The target is the Holliday junction nuclease RuvC from Euryhalocaulis, or possibly one domain of it. RuvC enzymes cut the four-way DNA junctions that form during recombination.

Target sequence: MTLAYEGRVLALAPNSRGVGFVLFQDEITPLDWGVKEVRHDKNAECLRKAKTLMRRFRPDVIVLEHGSAPGSRRSKRVRKLLTLIAISARRQGIEVCRYSRLRVRKRFSVFGVGSKDDMAAGVAAMLPALAPRLPRRRKPWESEHYGMAIFEAAALGITHFAEQRR

The binder is a 77-residue minibinder.

Starting sequence: MKKKKKKSKEDLKIAEEFLKKIKKKIKKIKKNGKSKKSRKKFRKIIKAREKFFQKYPQLYDRDFQEKLIDLFFELFE

The two are predicted to dock like this:
């Protein structure tokens, strides 16, 4: 019997570079993670890659940002993509849990009220298996490393588990 | 000849002392709230955890990880 694939949480974080993902067995056990990069037709490609991940991993729950919640900074394109992913998951019988940017930041408030880098460092400290993927702290003139999407997805997953503990 | 790495009382004591140190630092962060000082202290926790894993990877079993993540969740309120 393969325990790794049932009762699992898949966190997805679409951004300008593609879709970051983390598959969790539980709050301390990331099973798989990565970024599905896209260059063209971003919503259609990101949606296809998200569907492929859901088929492969067969999670019980996906976790997404609530892109239309108060305080969201997501573009119309990304908000539509998040909605399309949620619809696709529900059609497959997968539970969808969504957390606003503010709700995630509230959980990480001591770490980085204003910084993704501090959030990512906190994630790496909580989930050491992800630490080798942690981008170095960027300079103000540098583009965000594409691997940051893994840590955005992980932060959503950690927020989900924190909400379940209560 | 089998060289046995000690994982008994000494290993448990090392792990317990580390968790206690982290817990003290987390309590101070909670008292200080959001601040530049708290962010600096959190970064020191991250470095200490990295050094601990490098020195004692054998102590990073499931029980230790559960205890450590419980401490981090205390920060989330």
């Amino acid at each position: 019997m393969t325990l790794a694939y049932e009762g699992r949480v898949l966190a997805l974080a679409p951004n300008s570079r593609g879709v970051g993902f983390v598959l969790f067995q539980d709050e301390i056990t990331p099973l798989d993670w990565g970024v599905k990069e896209v260059r063209h037709d971003k919503n259609a490609e990101c949606l296809r890659k998200a569907k492929t991940l859901m088929r492969r991993f067969r999670p019980d729950v996906i976790v997404l940002e609530h892109g239309s919640a108060p305080g969201s900074r997501r573009s119309k394109r990304v908000r539509k993509l998040l909605t399309l992913i949620a619809i696709s998951a529900r059609r497959q019988g997968i539970e969808v849990c969504r957390y606003s940017r503010l709700r995630v930041r509230k959980r990480f408030s001591v770490f980085g009220v204003g910084s993704k880098d501090d959030m990512a460092a906190g994630v790496a400290a909580m989930l050491p298996a992800l630490a080798p993927r942690l981008p170095r702290r960027r300079k103000p003139w540098e583009s965000e490393h594409y691997g940051m999407a893994i840590f955005e997805a992980a932060a959503l997953g950690i927020t989900h588990f924190a909400e379940q503990r209560r | 000849m089998k060289k046995k790495k000690k994982k008994s009382k000494e290993d448990l004591k090392i792990a317990e002392e580390f968790l206690k140190k982290i817990k003290k630092k987390i309590k101070k962060i909670k008292k200080n709230g959001k601040s530049k000082k708290s962010r600096k202290k959190f970064r020191k926790i991250i470095k200490a955890r990295e050094k601990f894993f490098q020195k004692y990877p054998q102590l990073y079993d499931r029980d230790f990880q559960e205890k450590l993540i419980d401490l981090f969740f205390e920060l989330f309120e």

The structures and binding effects described here are all computed, and none has been measured.

In its modelled pose, the starting design lies against a mostly helical face of the target, and its own helices 2 and 3 do most of the work. The centre of the contact is greasy. On helix 3, binder residues I69, F72, F73, L75 and F76 cover the target's I28, V110, F111, A125, M126, I158 and A162, while F42 and I46 on helix 2 reach F111, A121 and G122. Charged pairs sit around this core: binder R62 with target D26, binder R43 with target D118, and binder D70 with target R165. Binder D70 also lies near target E27, which carries the same negative charge. The starting design is the parent sequence for the mutants that follow, until one replaces it.

The first mutant combines the substitutions D70Y and F72Y, both on helix 3. In the parent sequence, D70 pairs with target R165 close to E27, and F72 lies on target A125 and M126. With D70Y and F72Y in place, the target is predicted to be engaged far worse than by the parent sequence, which is retained. The model finds no reliable placement for either tyrosine, so no new contacts can be read. A likely reason is that D70Y removes the negative charge facing R165, although F72Y may contribute too.

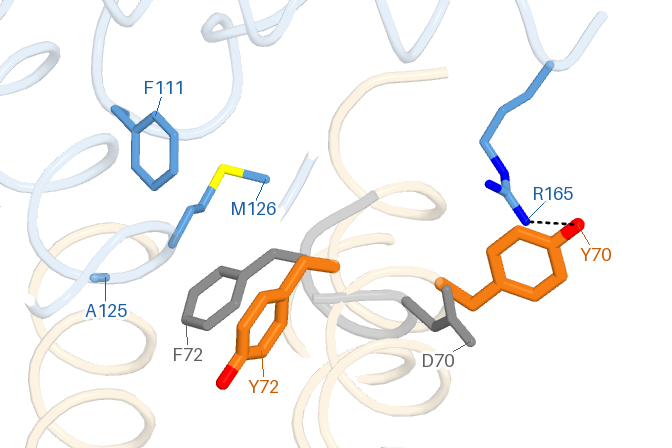
Close-up of D70Y and F72Y, with the old side chains in gray, the new ones in orange and target residues F111, A125, M126 and R165 in blue. Dashes in these pictures mark polar contacts in a single prediction; the text counts only contacts that most of the models share.

The next mutant carries R62P and D70Y. R62, on helix 3, forms a salt bridge with target D26 and lies on I28; D70 again pairs with target R165. For the R62P, D70Y variant, predicted affinity for the target falls far below that of the parent sequence, which stays in use. Neither new residue has a dependable position in the model. Both substitutions remove a charge that is paired with an opposite charge on the target, which plausibly explains the loss, but their shares cannot be separated.

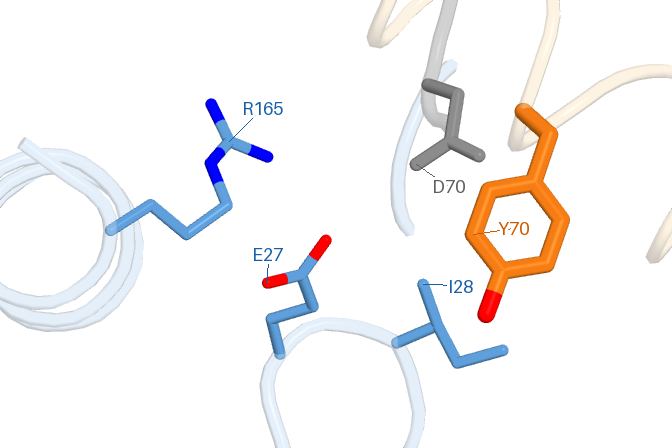
Close-up of D70Y beside target residues E27, I28 and R165.

D70P tests position 70 alone. The aspartate it replaces makes the salt bridge to target R165 and sits near the like-charged E27. Mutant D70P: predicted target binding is strongly diminished, and the parent sequence is unchanged. The proline is not placed with confidence. Proline has no charge to offer R165 and tends to disrupt a helix, so either effect could be responsible.

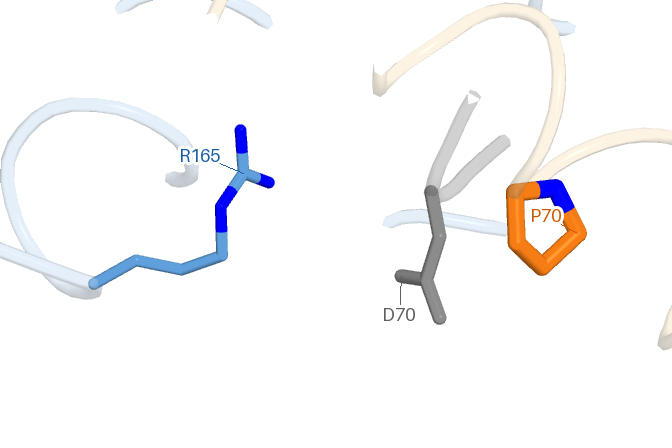
Close-up of D70P beside target residue R165.

D70P returns together with E77F. E77, in the loop at the binder's C-terminal end, makes only marginal contact with target R166, whereas D70 holds its salt bridge to R165. The interaction made by the D70P, E77F variant is predicted to lose much of its strength against the parent sequence, which is kept. No trustworthy contacts emerge for either residue. D70P alone is already predicted to be very costly, so the added phenylalanine evidently does not rescue it; what E77F does by itself remains unknown.

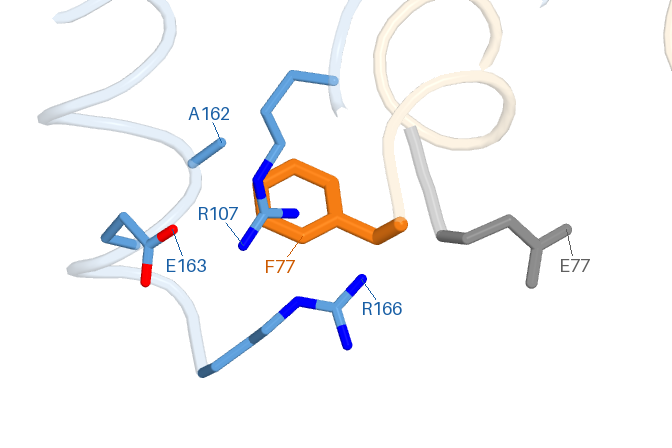
Close-up of E77F, laid onto the starting design's pose, near target residues R107, A162, E163 and R166.

The following mutant pairs I69F with L75V on helix 3. I69 lies on target I28 and M126, and L75 lies on target V110 and F111. With I69F and L75V in place, the target is predicted to be engaged worse than by the parent sequence, a plain loss rather than a large one, and the parent sequence carries on. The model gives no firm pose for the new side chains. Both replacements are still greasy, so a change in size is the likelier problem: phenylalanine is bulkier than isoleucine, and valine is smaller than leucine. Which of the two matters more is not resolved.

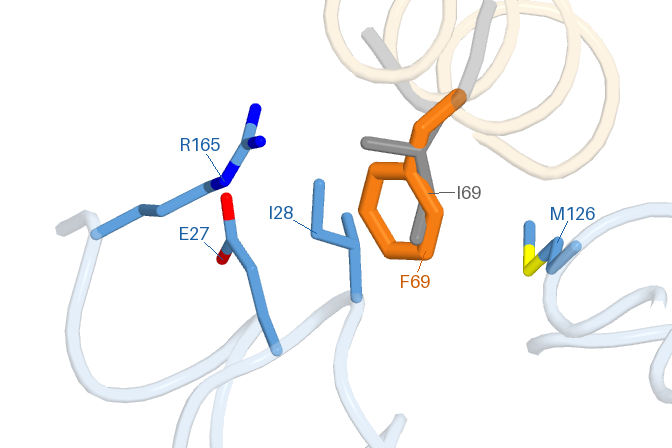
Close-up of I69F among target residues E27, I28, M126 and R165.

I69P changes the same isoleucine, with its contacts to target I28 and M126, and leaves L75 alone. For the I69P variant, predicted affinity for the target falls far below that of the parent sequence, which remains in place. The proline's contacts cannot be assigned. Besides being smaller than isoleucine, proline fits poorly within a helix, and this probably disturbs neighbouring contacts as well.

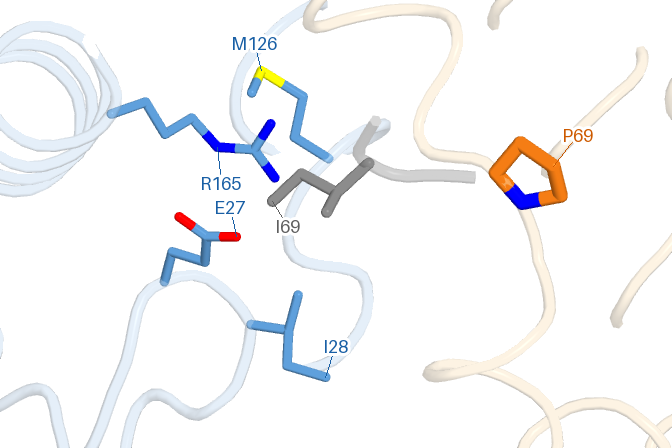
Close-up of I69P, laid onto the starting design's pose, with target residues E27, I28, M126 and R165.

S38Y and F73M come next. S38, on helix 2, has no steady contact with the target. F73, on helix 3, covers target M126, I158 and A162 and lies against R165. Mutant S38Y, F73M: predicted target binding is greatly diminished, and the parent sequence stands. The model is unsure where both new residues go. Methionine is greasy but lacks the aromatic ring of phenylalanine, which may matter at position 73, though S38Y could also be at fault.

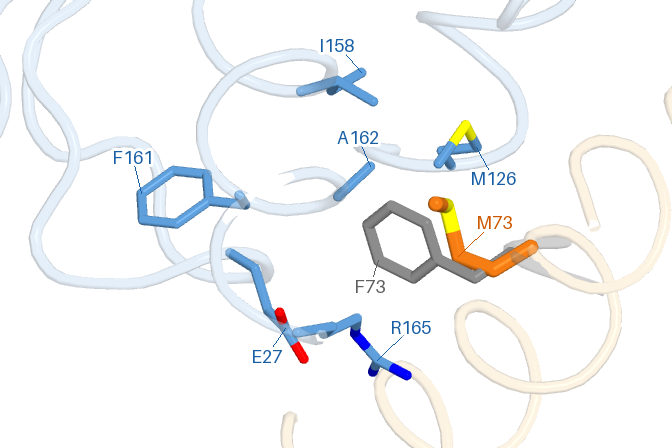
Close-up of F73M, laid onto the starting design's pose, among target residues E27, M126, I158, F161, A162 and R165.

Another mutant joins F42M on helix 2 with F76R on helix 3. F42 rests on target F111 and G122; F76 fills a larger patch made by target R107, F108, F111, M126 and I158. The interaction made by the F42M, F76R variant is predicted to lose much of its strength against the parent sequence, which is retained. Its new contacts are not resolved. F76R probably does harm by bringing a positive charge to a greasy patch that already borders the positive R107, but F42M is not tested separately.

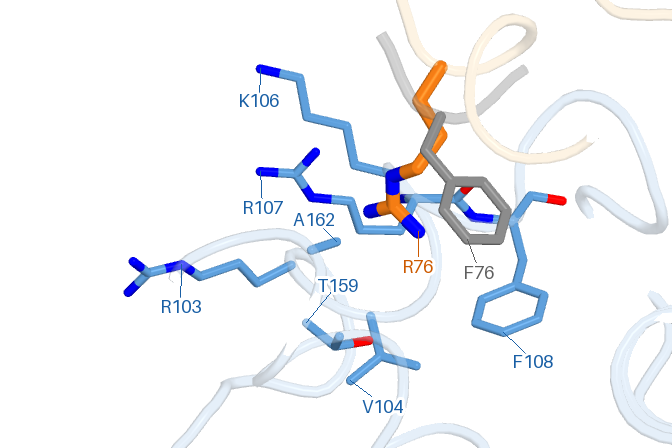
Close-up of F76R, laid onto the starting design's pose, near target residues R103, V104, K106, R107, F108, T159 and A162.

F73L is a single substitution at the phenylalanine that touches target M126, I158, A162 and R165. With F73L in place, the target is predicted to be engaged far worse than by the parent sequence, which does not change. No settled position is found for the leucine. Since leucine is also greasy, the loss suggests that this site depends on the size or aromatic character of phenylalanine.

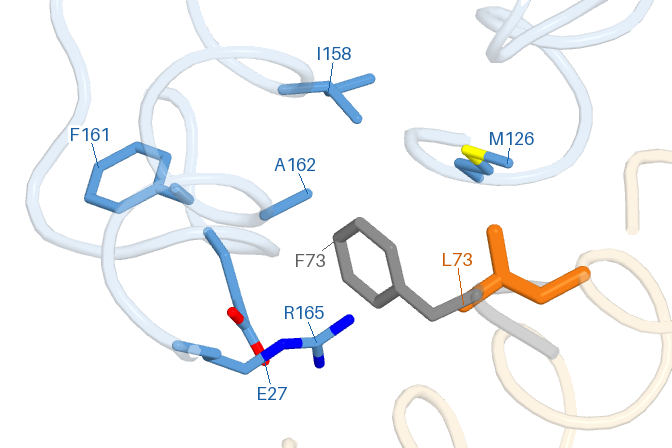
Close-up of F73L among target residues E27, M126, I158, F161, A162 and R165.

F73H puts a smaller, more polar ring in the same place, against the same target residues. For the F73H variant, predicted affinity for the target drops far below that of the parent sequence, which is kept. The histidine's pose is uncertain. An aromatic ring alone does not seem to be enough here, probably because histidine's polarity suits M126, I158 and A162 poorly.

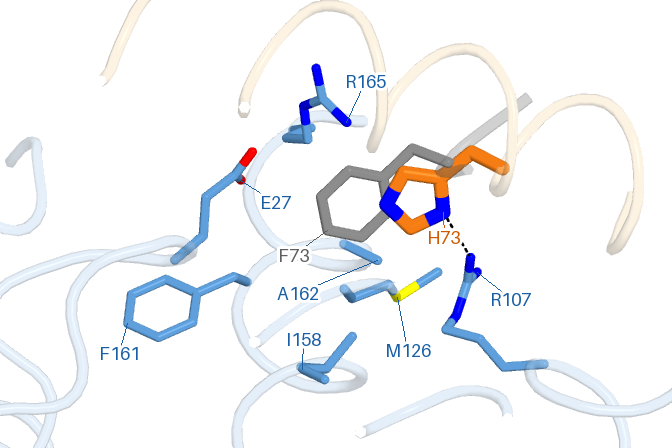
Close-up of F73H with target residues E27, R107, M126, I158, F161, A162 and R165.

F73A and F76L shorten two neighbouring anchors at once. F73 covers target M126, I158, A162 and R165, and F76 covers target R107, F108, F111, M126 and I158. Mutant F73A, F76L: predicted target binding is severely diminished, and the parent sequence persists. The modelled placement is too uncertain to list contacts. Both changes give up greasy bulk, most drastically at alanine, but the pair does not show how F76L would fare alone.

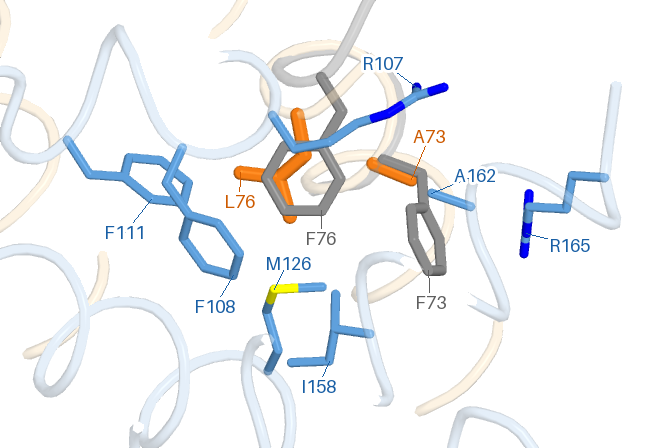
Close-up of F73A and F76L, laid onto the starting design's pose, with target residues R107, F108, F111, M126, I158, A162 and R165.

F73D replaces the same phenylalanine, and its contacts with M126, I158, A162 and R165, with a short acidic side chain. The interaction made by the F73D variant is predicted to lose much of its strength against the parent sequence, which continues. The aspartate has no confident position. Target R165 could in principle attract it, but a negative charge among mostly greasy neighbours probably costs more than that attraction returns.

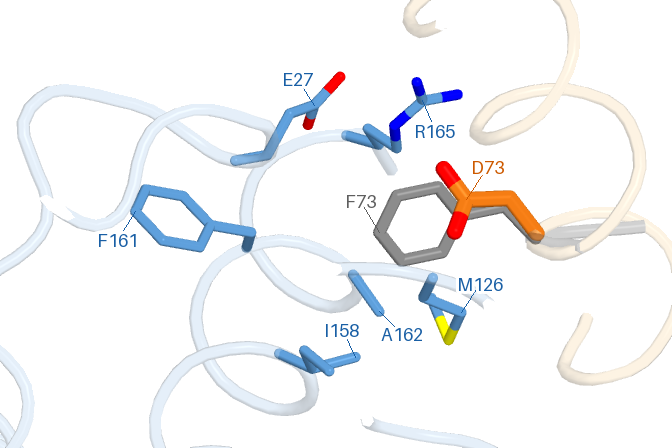
Close-up of F73D, laid onto the starting design's pose, among target residues E27, M126, I158, F161, A162 and R165.

F76M alters position 76 alone, where phenylalanine lies on target R107, F108, F111, M126 and I158. With F76M in place, the target is predicted to be engaged far better than by the parent sequence, and this mutant becomes the new parent sequence. M76 keeps all five contacts, and its backbone gains a hydrogen bond to target R107. The whole pose shifts: binder I29 now reaches F111, and R39 hydrogen-bonds to the backbone of D117 and lies on A121, while the R43 salt bridge to D118, the I46 contact with A121 and the L75 contact with V110 are lost. Methionine's flexible, greasy side chain may fit this patch while allowing the better pose, though the contacts do not fully explain so large a gain.

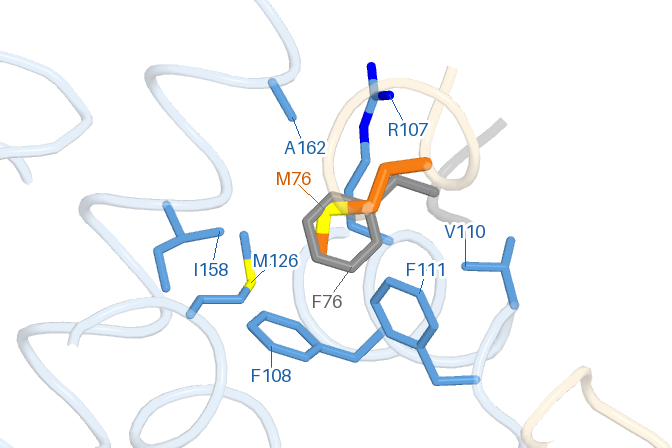
Close-up of F76M with target residues R107, F108, V110, F111, M126, I158 and A162.

F72I is made on this new parent sequence, in which F72 lies on target F111, A125 and M126. For the F72I variant, predicted affinity for the target falls far below that of the parent sequence, so F76M is carried forward without it. I72 keeps only M126. The pose shifts again, and binder I29 loses F111 while R39 loses both D117 and A121; new contacts from K34 to S109, R39 to G112 and L75 to V110 do not make up for this. Isoleucine is smaller than phenylalanine and has no ring, which probably leaves the patch poorly covered.

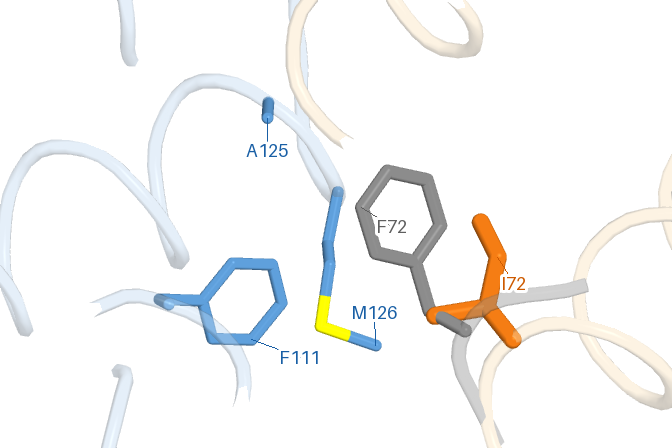
Close-up of F72I with target residues F111, A125 and M126.

F42L and E66L are then added to the F76M parent sequence. F42 on helix 2 lies on target F111, A121, G122 and A125, and E66 on helix 3 only grazes target I28. Mutant F42L, E66L: predicted target binding is enhanced, a plain gain, and both substitutions are carried forward. L42 keeps F111, A121 and G122 but gives up A125, while L66 now rests on I28. Elsewhere, binder R43 reaches L134, I69 reaches E27, and the R49 hydrogen bond moves from the backbone of A124 to that of M126; the contacts of R39 with A121 and R49 with A125 disappear. Exchanging a charge for a greasy side chain beside I28 is a plausible source of the gain, but the two substitutions are not separated.

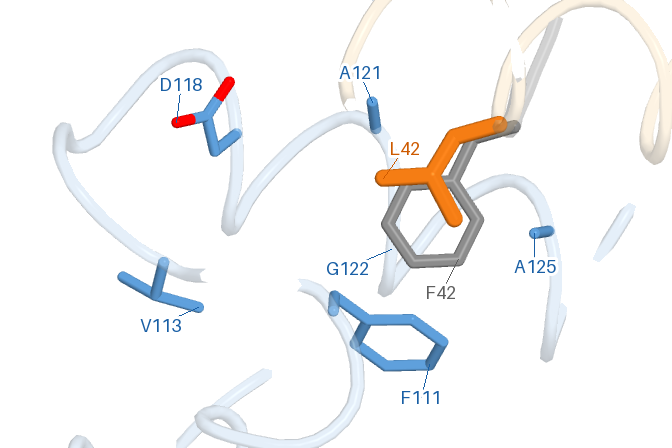
Close-up of F42L with target residues F111, V113, D118, A121, G122 and A125.

The best design overall is therefore the starting sequence with F42L, E66L and F76M, predicted to bind far better than the start.

Final sequence: MKKKKKKSKEDLKIAEEFLKKIKKKIKKIKKNGKSKKSRKKLRKIIKAREKFFQKYPQLYDRDFQLKLIDLFFELME

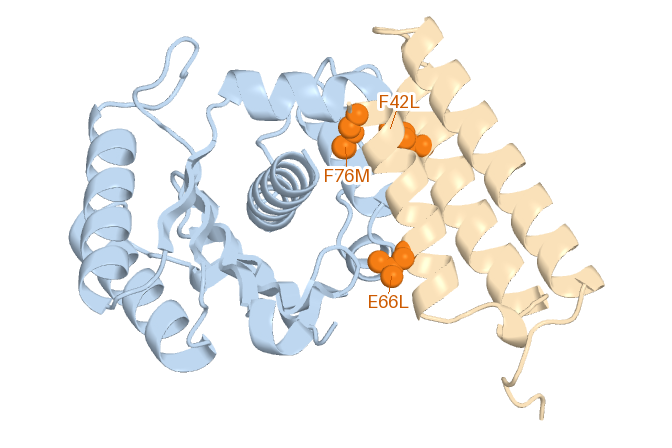
The whole final complex, with the target in pale blue, the binder in pale orange and the side chains that differ from the start as orange spheres.

For this target, the predictions favor a greasy, closely fitted helix 3 on the binder. Position 73 is the strictest: phenylalanine covers target M126, I158, F161 and A162 beside R165, and leucine, histidine and aspartate each fail there alone in the model, as do methionine and alanine in combinations. Position 72 also favors phenylalanine, over F111, A125 and M126; isoleucine is predicted to be much worse, and tyrosine was seen only alongside D70Y. Position 76 favors methionine over the starting phenylalanine, while arginine and leucine appear only in losing pairs.

Around that core, isoleucine at 69 and a negative charge at 70, facing target R165, are worth keeping. Proline is predicted to be very costly at either position. R62 probably deserves its place opposite target D26, though it was changed only together with D70. Leucines at 42 and 66 are favored as a pair, touching F111 and I28 respectively, with their separate contributions still open. What to avoid, on these predictions, is proline within helix 3, charge or added polarity in the greasy centre, and loss of the aromatic bulk at 72 and 73.